Engineer: What is the starting design, and how does it sit? The target is a bacterial cupin domain-containing protein: MPLLHATDHQSFDIPGTRFTGLAAPSRGASETATWRLNVQPGTAGTPHRVTREEIFVALSGTAQATLNGEVLDIPAGDTLIVPASSTFALANPYDAPFEAIAIFPVGGEFVVGDAAPFTLPWAR

The binder is an 82-residue minibinder: MTERERERERAEREQAERDRVVLREHAAETREFVEARRRDPAATAPKLADPKLLLQLSILGGEVIGDPALTRELKELYRELQ

Predicted starting complex, target first:
Amino acid sequence: MPLLHATDHQSFDIPGTRFTGLAAPSRGASETATWRLNVQPGTAGTPHRVTREEIFVALSGTAQATLNGEVLDIPAGDTLIVPASSTFALANPYDAPFEAIAIFPVGGEFVVGDAAPFTLPWAR
Amino acid sequence: MTERERERERAEREQAERDRVVLREHAAETREFVEARRRDPAATAPKLADPKLLLQLSILGGEVIGDPALTRELKELYRELQ
């Protein structure tokens, strides 16, 4: 069934950030994965690399991105394109939660430092 | 069960196997760092820029693939980094 119900979404937490899987290969998407993220106020950015292009559509609040060494704010309504092979960190140094939709190709991977690349749990 | 469902189940099993290999590598590299830090609190891990993040994500991965032994190992390593 191509319609995925909000009541069936699964959430995953790390300190300061909740990821909610939307579309993913295990849920029937063959080309594109999507998830919602909620970044709590005061959450520090965690640098990582992406192997494929990642897009963030900001829905509420403001986040501070560091993209390839450049710092920029992503307020609600803005869209950020993170090119493949970029180094990226997303922080919320502000006082309201940041919410966004992330879009990422199926098969895209995250890399932390020089550890082996891996597929994010919420995008499987 | 349809052909499309069968293909998806096979792909999911293959992905889980690939994930298991990678998560074991994350565990091994982190264990090496934890043991080095016990001997020298100033020890660093060039491959592990953020070992806490790596383990947090790896624990979630272990839960998704349904590997409780690997997940438990990753959680023990995470606790040791605290």

Analyst: All structures and binding effects here are computed predictions, with no experiments behind them. Two binder helices lie against a surface made mostly of loops. On helix 3, Leu53, Leu54, Leu57, Leu60 and Val64 cover target residues including Phe12, Val112, Phe118, Pro121 and Trp122. On helix 1, Asp19 forms a salt bridge with target Arg124, and His26 hydrogen-bonds to the backbone of target Ala116. Binder Lys47, in a loop, makes backbone hydrogen bonds with target Asp114 and Ala115. This design is the first template, the running best on which mutations are made.

Engineer: The first round pairs E25W with L53K. Binder Glu25 grazes target Ala116, while Leu53 rests on target Thr46 and Val112. What happens?

Analyst: The modelled interface deteriorates sharply, and no reliable pose emerges. Lysine may put a charge where a nonpolar side chain fits, though the bulky tryptophan could also be responsible.

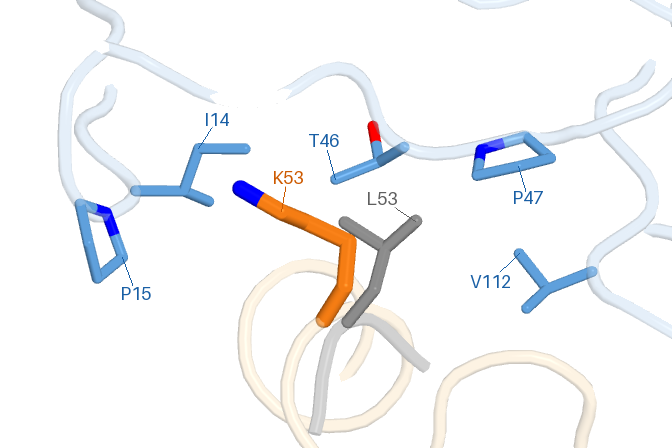
L53K overlaid on the template's pose near target Thr46 and Val112, with the old side chain gray, the new one orange and target residues blue. In every panel, a dashed line is a polar contact in that particular model; some don't hold up in repeat predictions, and the text doesn't count them.

Engineer: What about L54M? Binder Leu54 lies against target Val112, Ala115 and Phe118.

Analyst: The variant is far less likely to bind, by the model, which cannot place it with confidence. Methionine is also hydrophobic, so leucine's branched shape probably matters.

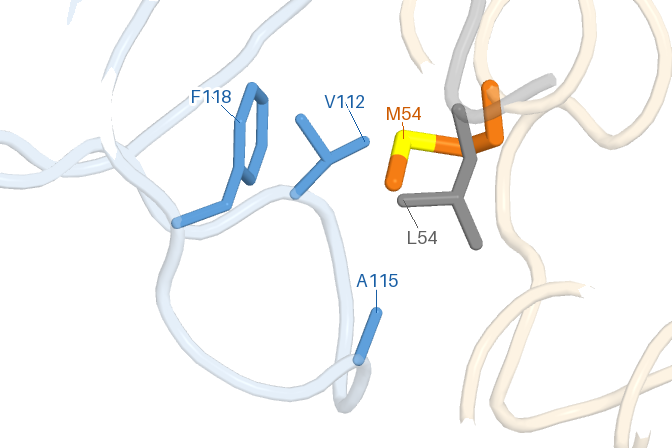
L54M beside target Val112, Ala115 and Phe118.

Engineer: Next is H26F. Binder His26 hydrogen-bonds to the target's Ala116 backbone and leans on its Phe118.

Analyst: It is greatly inferior by the score, with no dependable pose. Phenylalanine keeps a ring but cannot make that hydrogen bond, which may be what anchors helix 1.

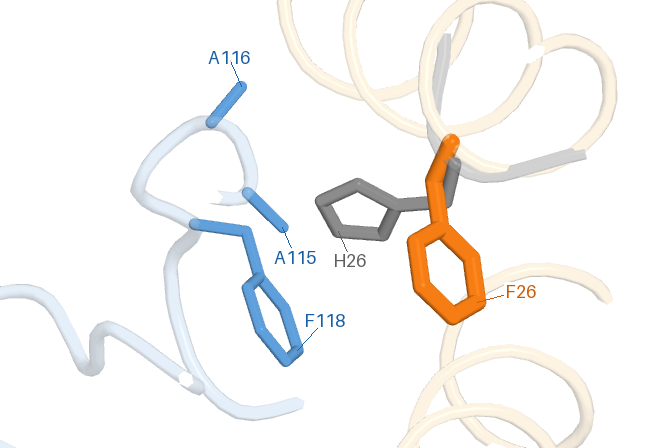
H26F overlaid on the template's pose, near target Ala116 and Phe118.

Engineer: How do D19E and Q56E fare together? Binder Asp19 pairs with target Arg124, and Gln56 touches target Pro15.

Analyst: The modelled interface improves greatly, and this becomes the template. Glu19 keeps the salt bridge, and Glu56 touches target Ile14 as well as Pro15. Binder Glu29 gains contact with target Ala115, while Lys47 loses its backbone bonds. The longer acid at 19 may reach the arginine more comfortably, but the credit cannot be divided between the mutations.

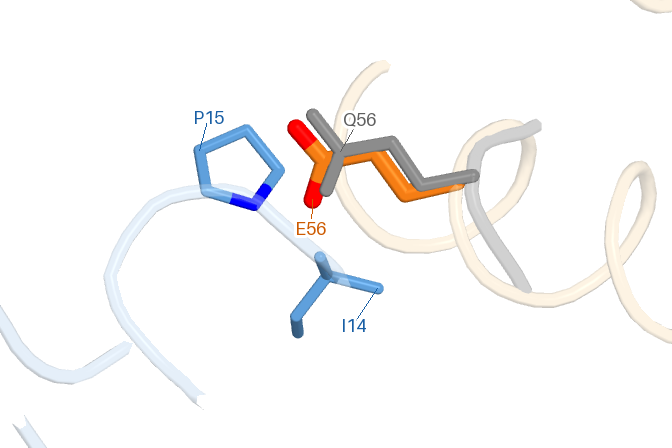
Q56E with target Ile14 and Pro15.

Engineer: And I65P? Binder Ile65, on helix 3, only brushes target Arg124.

Analyst: By the model, binding becomes much less likely, and the pose is uncertain. Proline lacks the backbone NH that a helix needs, so it probably distorts the segment beside binder Val64.

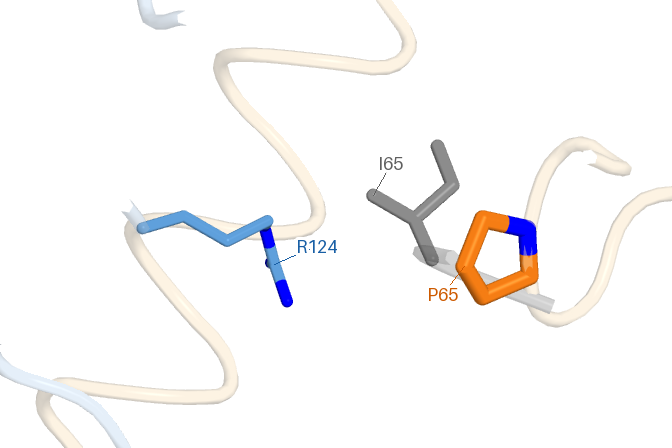
I65P overlaid on the template's pose, near target Arg124.

Engineer: Binder Leu60 sits on target Phe12 and Pro121. What does L60A do?

Analyst: The result is far inferior by the score. Ala60 still meets Pro121 but no longer reaches Phe12. A methyl group seems too small to fill the hydrophobic space between those rings.

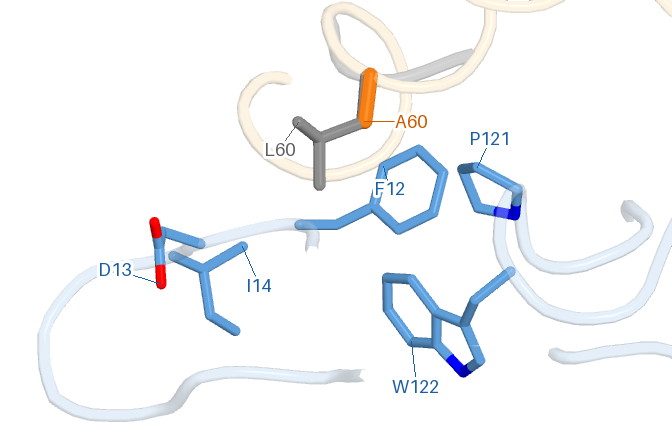
L60A with target Phe12 and Pro121.

Engineer: Then comes V22M. In the template, binder Val22 lightly touches target Ala116, Pro117 and Phe118.

Analyst: The modelled interface deteriorates badly, leaving no trustworthy pose. There may be too little room for a longer side chain against this target loop.

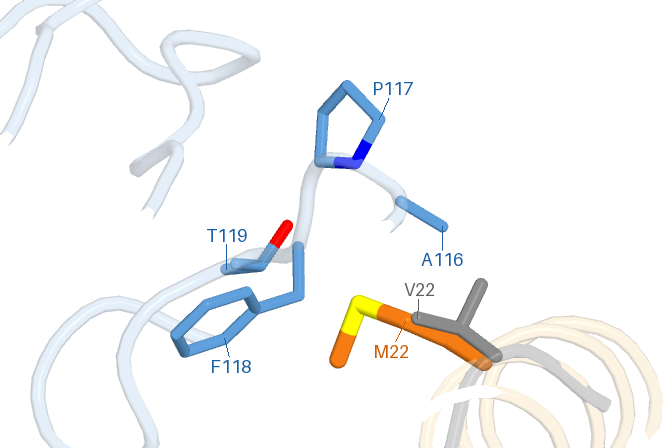
V22M overlaid on the template's pose, near target Ala116, Pro117 and Phe118.

Engineer: What of Q15W with D50Y? Binder Gln15 skims target Arg124, and Asp50 skims target Thr46, Pro47, Val112 and Gly113.

Analyst: That pair is less likely to bind, by the model. Trp15 settles against Arg124 and Tyr50 against Val112, but binder Glu19 loses its salt bridge and Leu57 its contact with target Phe110. The tryptophan may compete for the arginine, though neither mutation is tested alone.

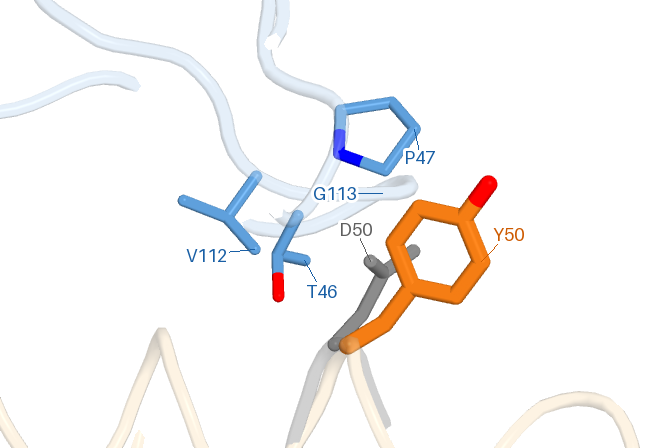
D50Y with target Thr46, Pro47, Val112 and Gly113.

Engineer: This round combines E19S and L53I. Binder Glu19 holds the salt bridge to target Arg124, and Leu53 covers target Thr46 and Val112.

Analyst: By the score it is much inferior, and no pose is convincing. Serine gives up the charge, while isoleucine branches closer to the backbone and may fit differently. Either could account for the loss.

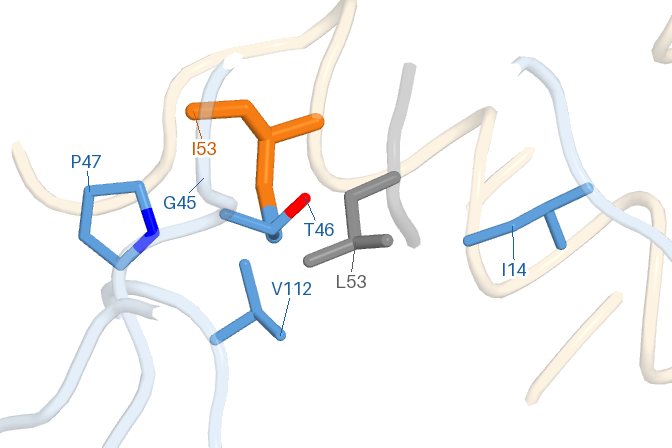
L53I near target Thr46 and Val112.

Engineer: How about L54Y? Binder Leu54 now contacts target Val112 and Ala115.

Analyst: The modelled interface deteriorates severely, with no settled placement. Taken with the methionine result, this suggests a snug site that suits leucine better than a longer chain or a ring.

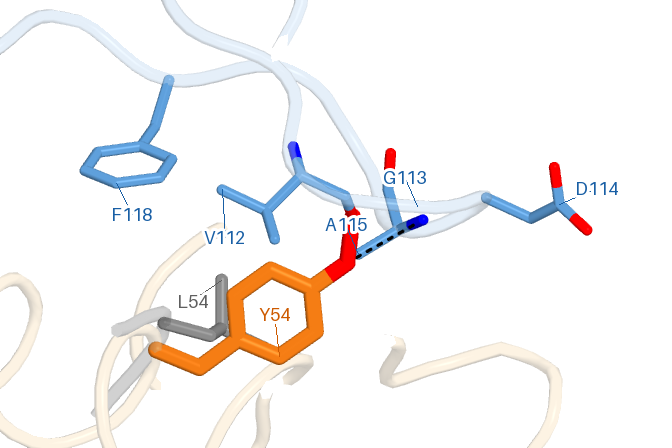
L54Y near target Val112, Ala115 and Phe118.

Engineer: Now L57R with L60V. Binder Leu57 nestles among target Phe110, Phe118 and Trp122, and Leu60 spans target Phe12 and Pro121.

Analyst: This variant is far less likely to bind, by the model. Both new residues keep those partners, although binder Glu29 and Val64 lose touch with target Ala115 and Arg124, respectively. Burying arginine's charge may be costly, and valine may fill its space poorly.

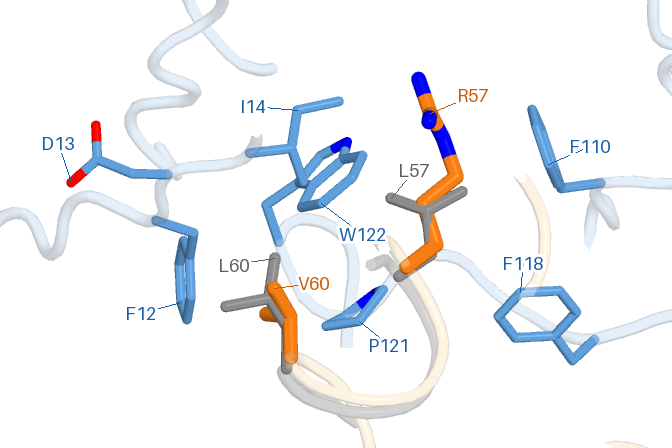
L57R and L60V with target Phe12, Phe110, Phe118, Pro121 and Trp122.

Engineer: What follows from Q15R and E56Q? Binder Gln15 is just within reach of target Arg124, and Glu56 lies on target Ile14 and Pro15.

Analyst: The design is markedly inferior by the score. Arg15 only grazes target Pro25, and Gln56 keeps Pro15 but loses Ile14. That is consistent with glutamate helping at 56, but the new arginine could also be repelled by target Arg124.

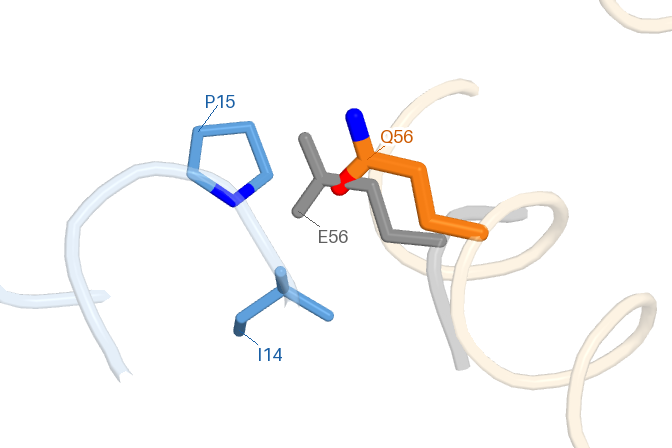
E56Q with target Ile14 and Pro15.

Engineer: And L57P, at the binder leucine that meets target Phe110, Phe118 and Trp122?

Analyst: Binding is far less likely, by the model, and no firm pose is found. Proline probably both kinks helix 3 and leaves the aromatic cluster unfilled.

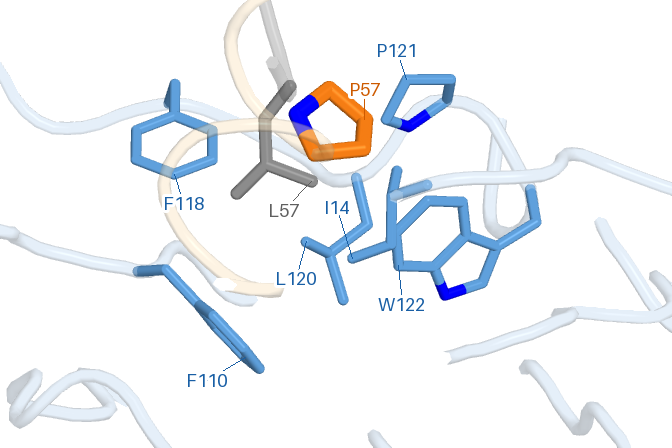
L57P near target Phe110, Phe118 and Trp122.

Engineer: Next are A16S and E19K. Binder Ala16 has only a glancing contact with target Arg124, the salt-bridge partner of Glu19.

Analyst: The modelled interface deteriorates steeply, and the binder's position is unresolved. Lysine would face the arginine with a like charge, the likelier cause, although serine may also weaken the helix.

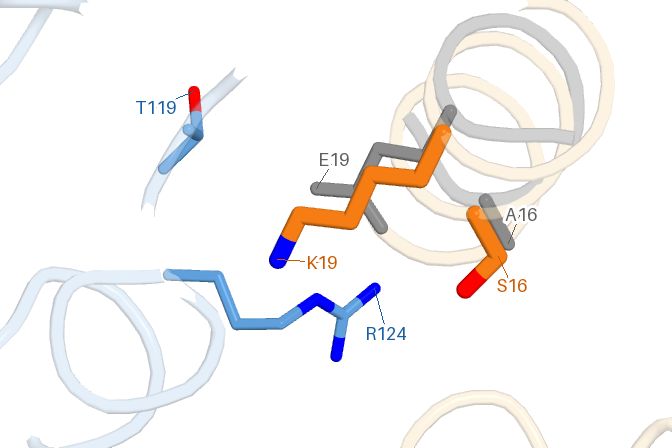
E19K and A16S overlaid on the template's pose, near target Thr119 and Arg124.

Engineer: Binder Leu23 has no consistent contact with the target. What does L23F do?

Analyst: It is superior by the score and is carried forward as the template. Phe23 reaches target Phe118, plausibly because the larger ring closes a gap and adds aromatic packing. Binder Lys47 regains a backbone bond to target Asp114, while Glu29 loses target Ala115.

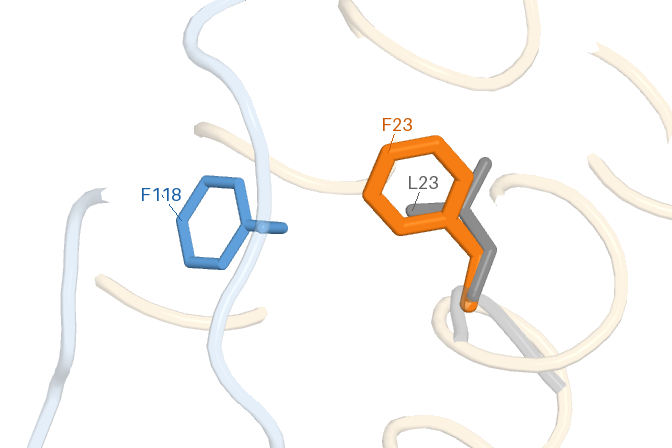
L23F with target Phe118.

Engineer: Binder Leu55 also lacks a lasting target contact. How does L55M fare?

Analyst: The model rates it much less likely to bind and offers no secure pose. Target contacts do not explain this; the leucine may support the binder's own fold.

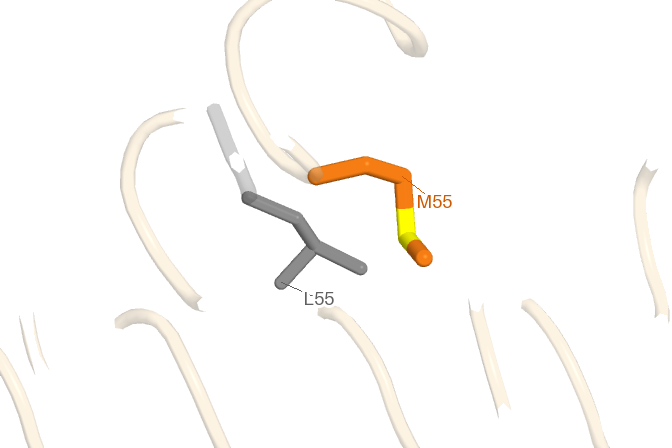
L55M overlaid on the template's pose, with no target residue close enough to draw.

Engineer: What about E19Q with L60Y? Binder Glu19 pairs with target Arg124, and Leu60 rests on target Phe12 and Pro121.

Analyst: The modelled interface deteriorates greatly. Gln19 trades the salt bridge for a hydrogen bond to the backbone of target Thr119. Tyr60 keeps both partners and hydrogen-bonds to the backbone of target Asp13. The new bonds apparently fail to offset the lost charge pair, the tyrosine's bulk, or both.

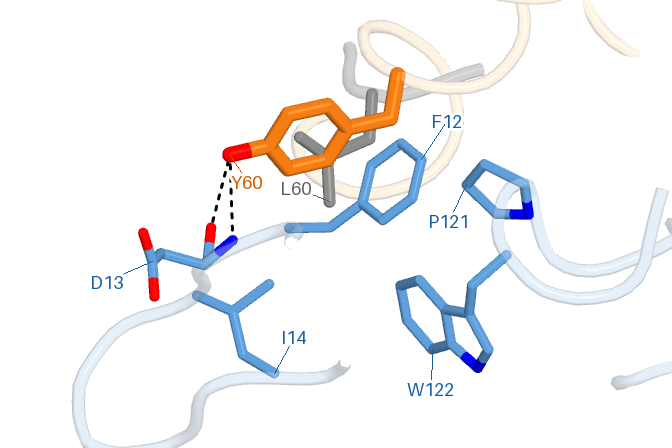
L60Y with target Phe12, Asp13 and Pro121.

Engineer: Then D50E. Binder Asp50 makes only faint contact with target Thr46 and Val112.

Analyst: This one is more likely to bind, by the model, and takes over as the template. Glu50 lies against Val112, binder Glu29 returns to target Ala115, and the Lys47 backbone bond disappears. The extra methylene probably adds reach without changing charge, and glutamate also suits helices better.

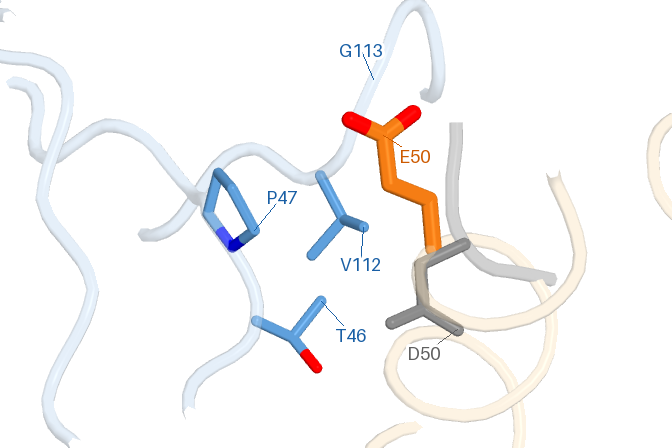
D50E with target Thr46 and Val112.

Engineer: And V22A? Binder Val22 still just brushes target Ala116, Pro117 and Phe118.

Analyst: The modelled interface is essentially unchanged, so the template stays. Ala22 brushes the same residues, while binder Gln15 gains a hydrogen bond to target Thr119 and Glu25 meets target Ala116. Given the methionine result, this position seems to accept shrinking more readily than growth.

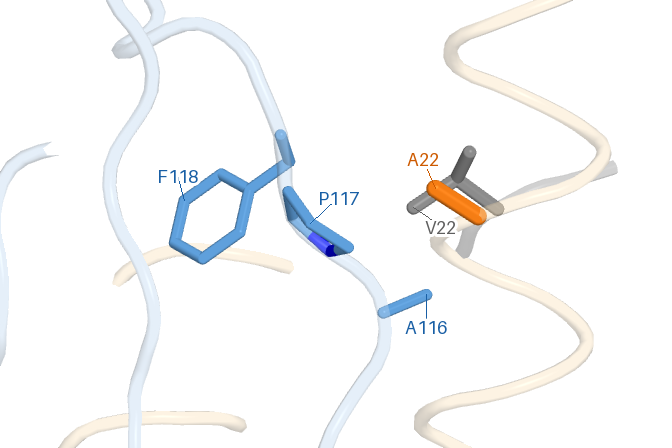
V22A with target Ala116, Pro117 and Phe118.

Engineer: Which design is best overall?

Analyst: The one carrying D19E, L23F, D50E and Q56E. It is far superior to the start by the score, with a confidently predicted interface. Its sequence is: MTERERERERAEREQAERERVVFREHAAETREFVEARRRDPAATAPKLAEPKLLLELSILGGEVIGDPALTRELKELYRELQ

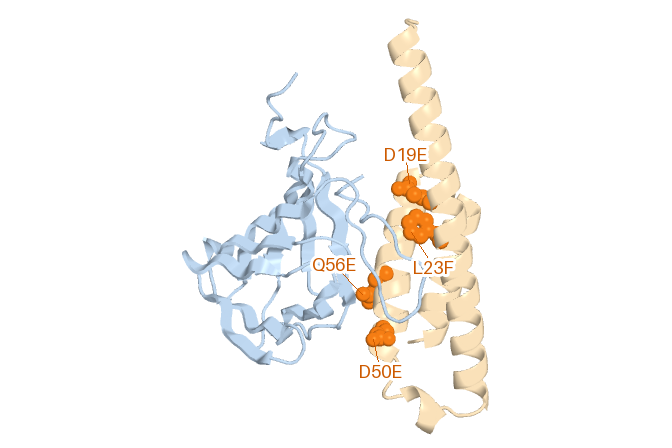
The whole final complex, with the target pale blue, the binder pale orange and side chains that differ from the start as orange spheres.

Engineer: So what does this target want from a binder?

Analyst: The predictions favor a hydrophobic face on helix 3: Leu53 and Leu54 around target Val112, Leu57 among target Phe110, Phe118, Leu120 and Trp122, and Leu60 and Val64 on target Phe12. No replacement of these leucines helps, though several come paired with other mutations.

On helix 1, they favor an acid at 19 for target Arg124, phenylalanine at 23 against target Phe118, histidine at 26 for the target's Ala116 backbone, and a small residue at 22. At the edges, they favor binder Glu50 beside target Val112 and, less certainly, Glu56 beside target Ile14 and Pro15.

They argue against prolines in helix 3, positive charges on the hydrophobic face, losing the acid at 19, and assuming that a residue away from the target, such as binder Leu55, is free to change.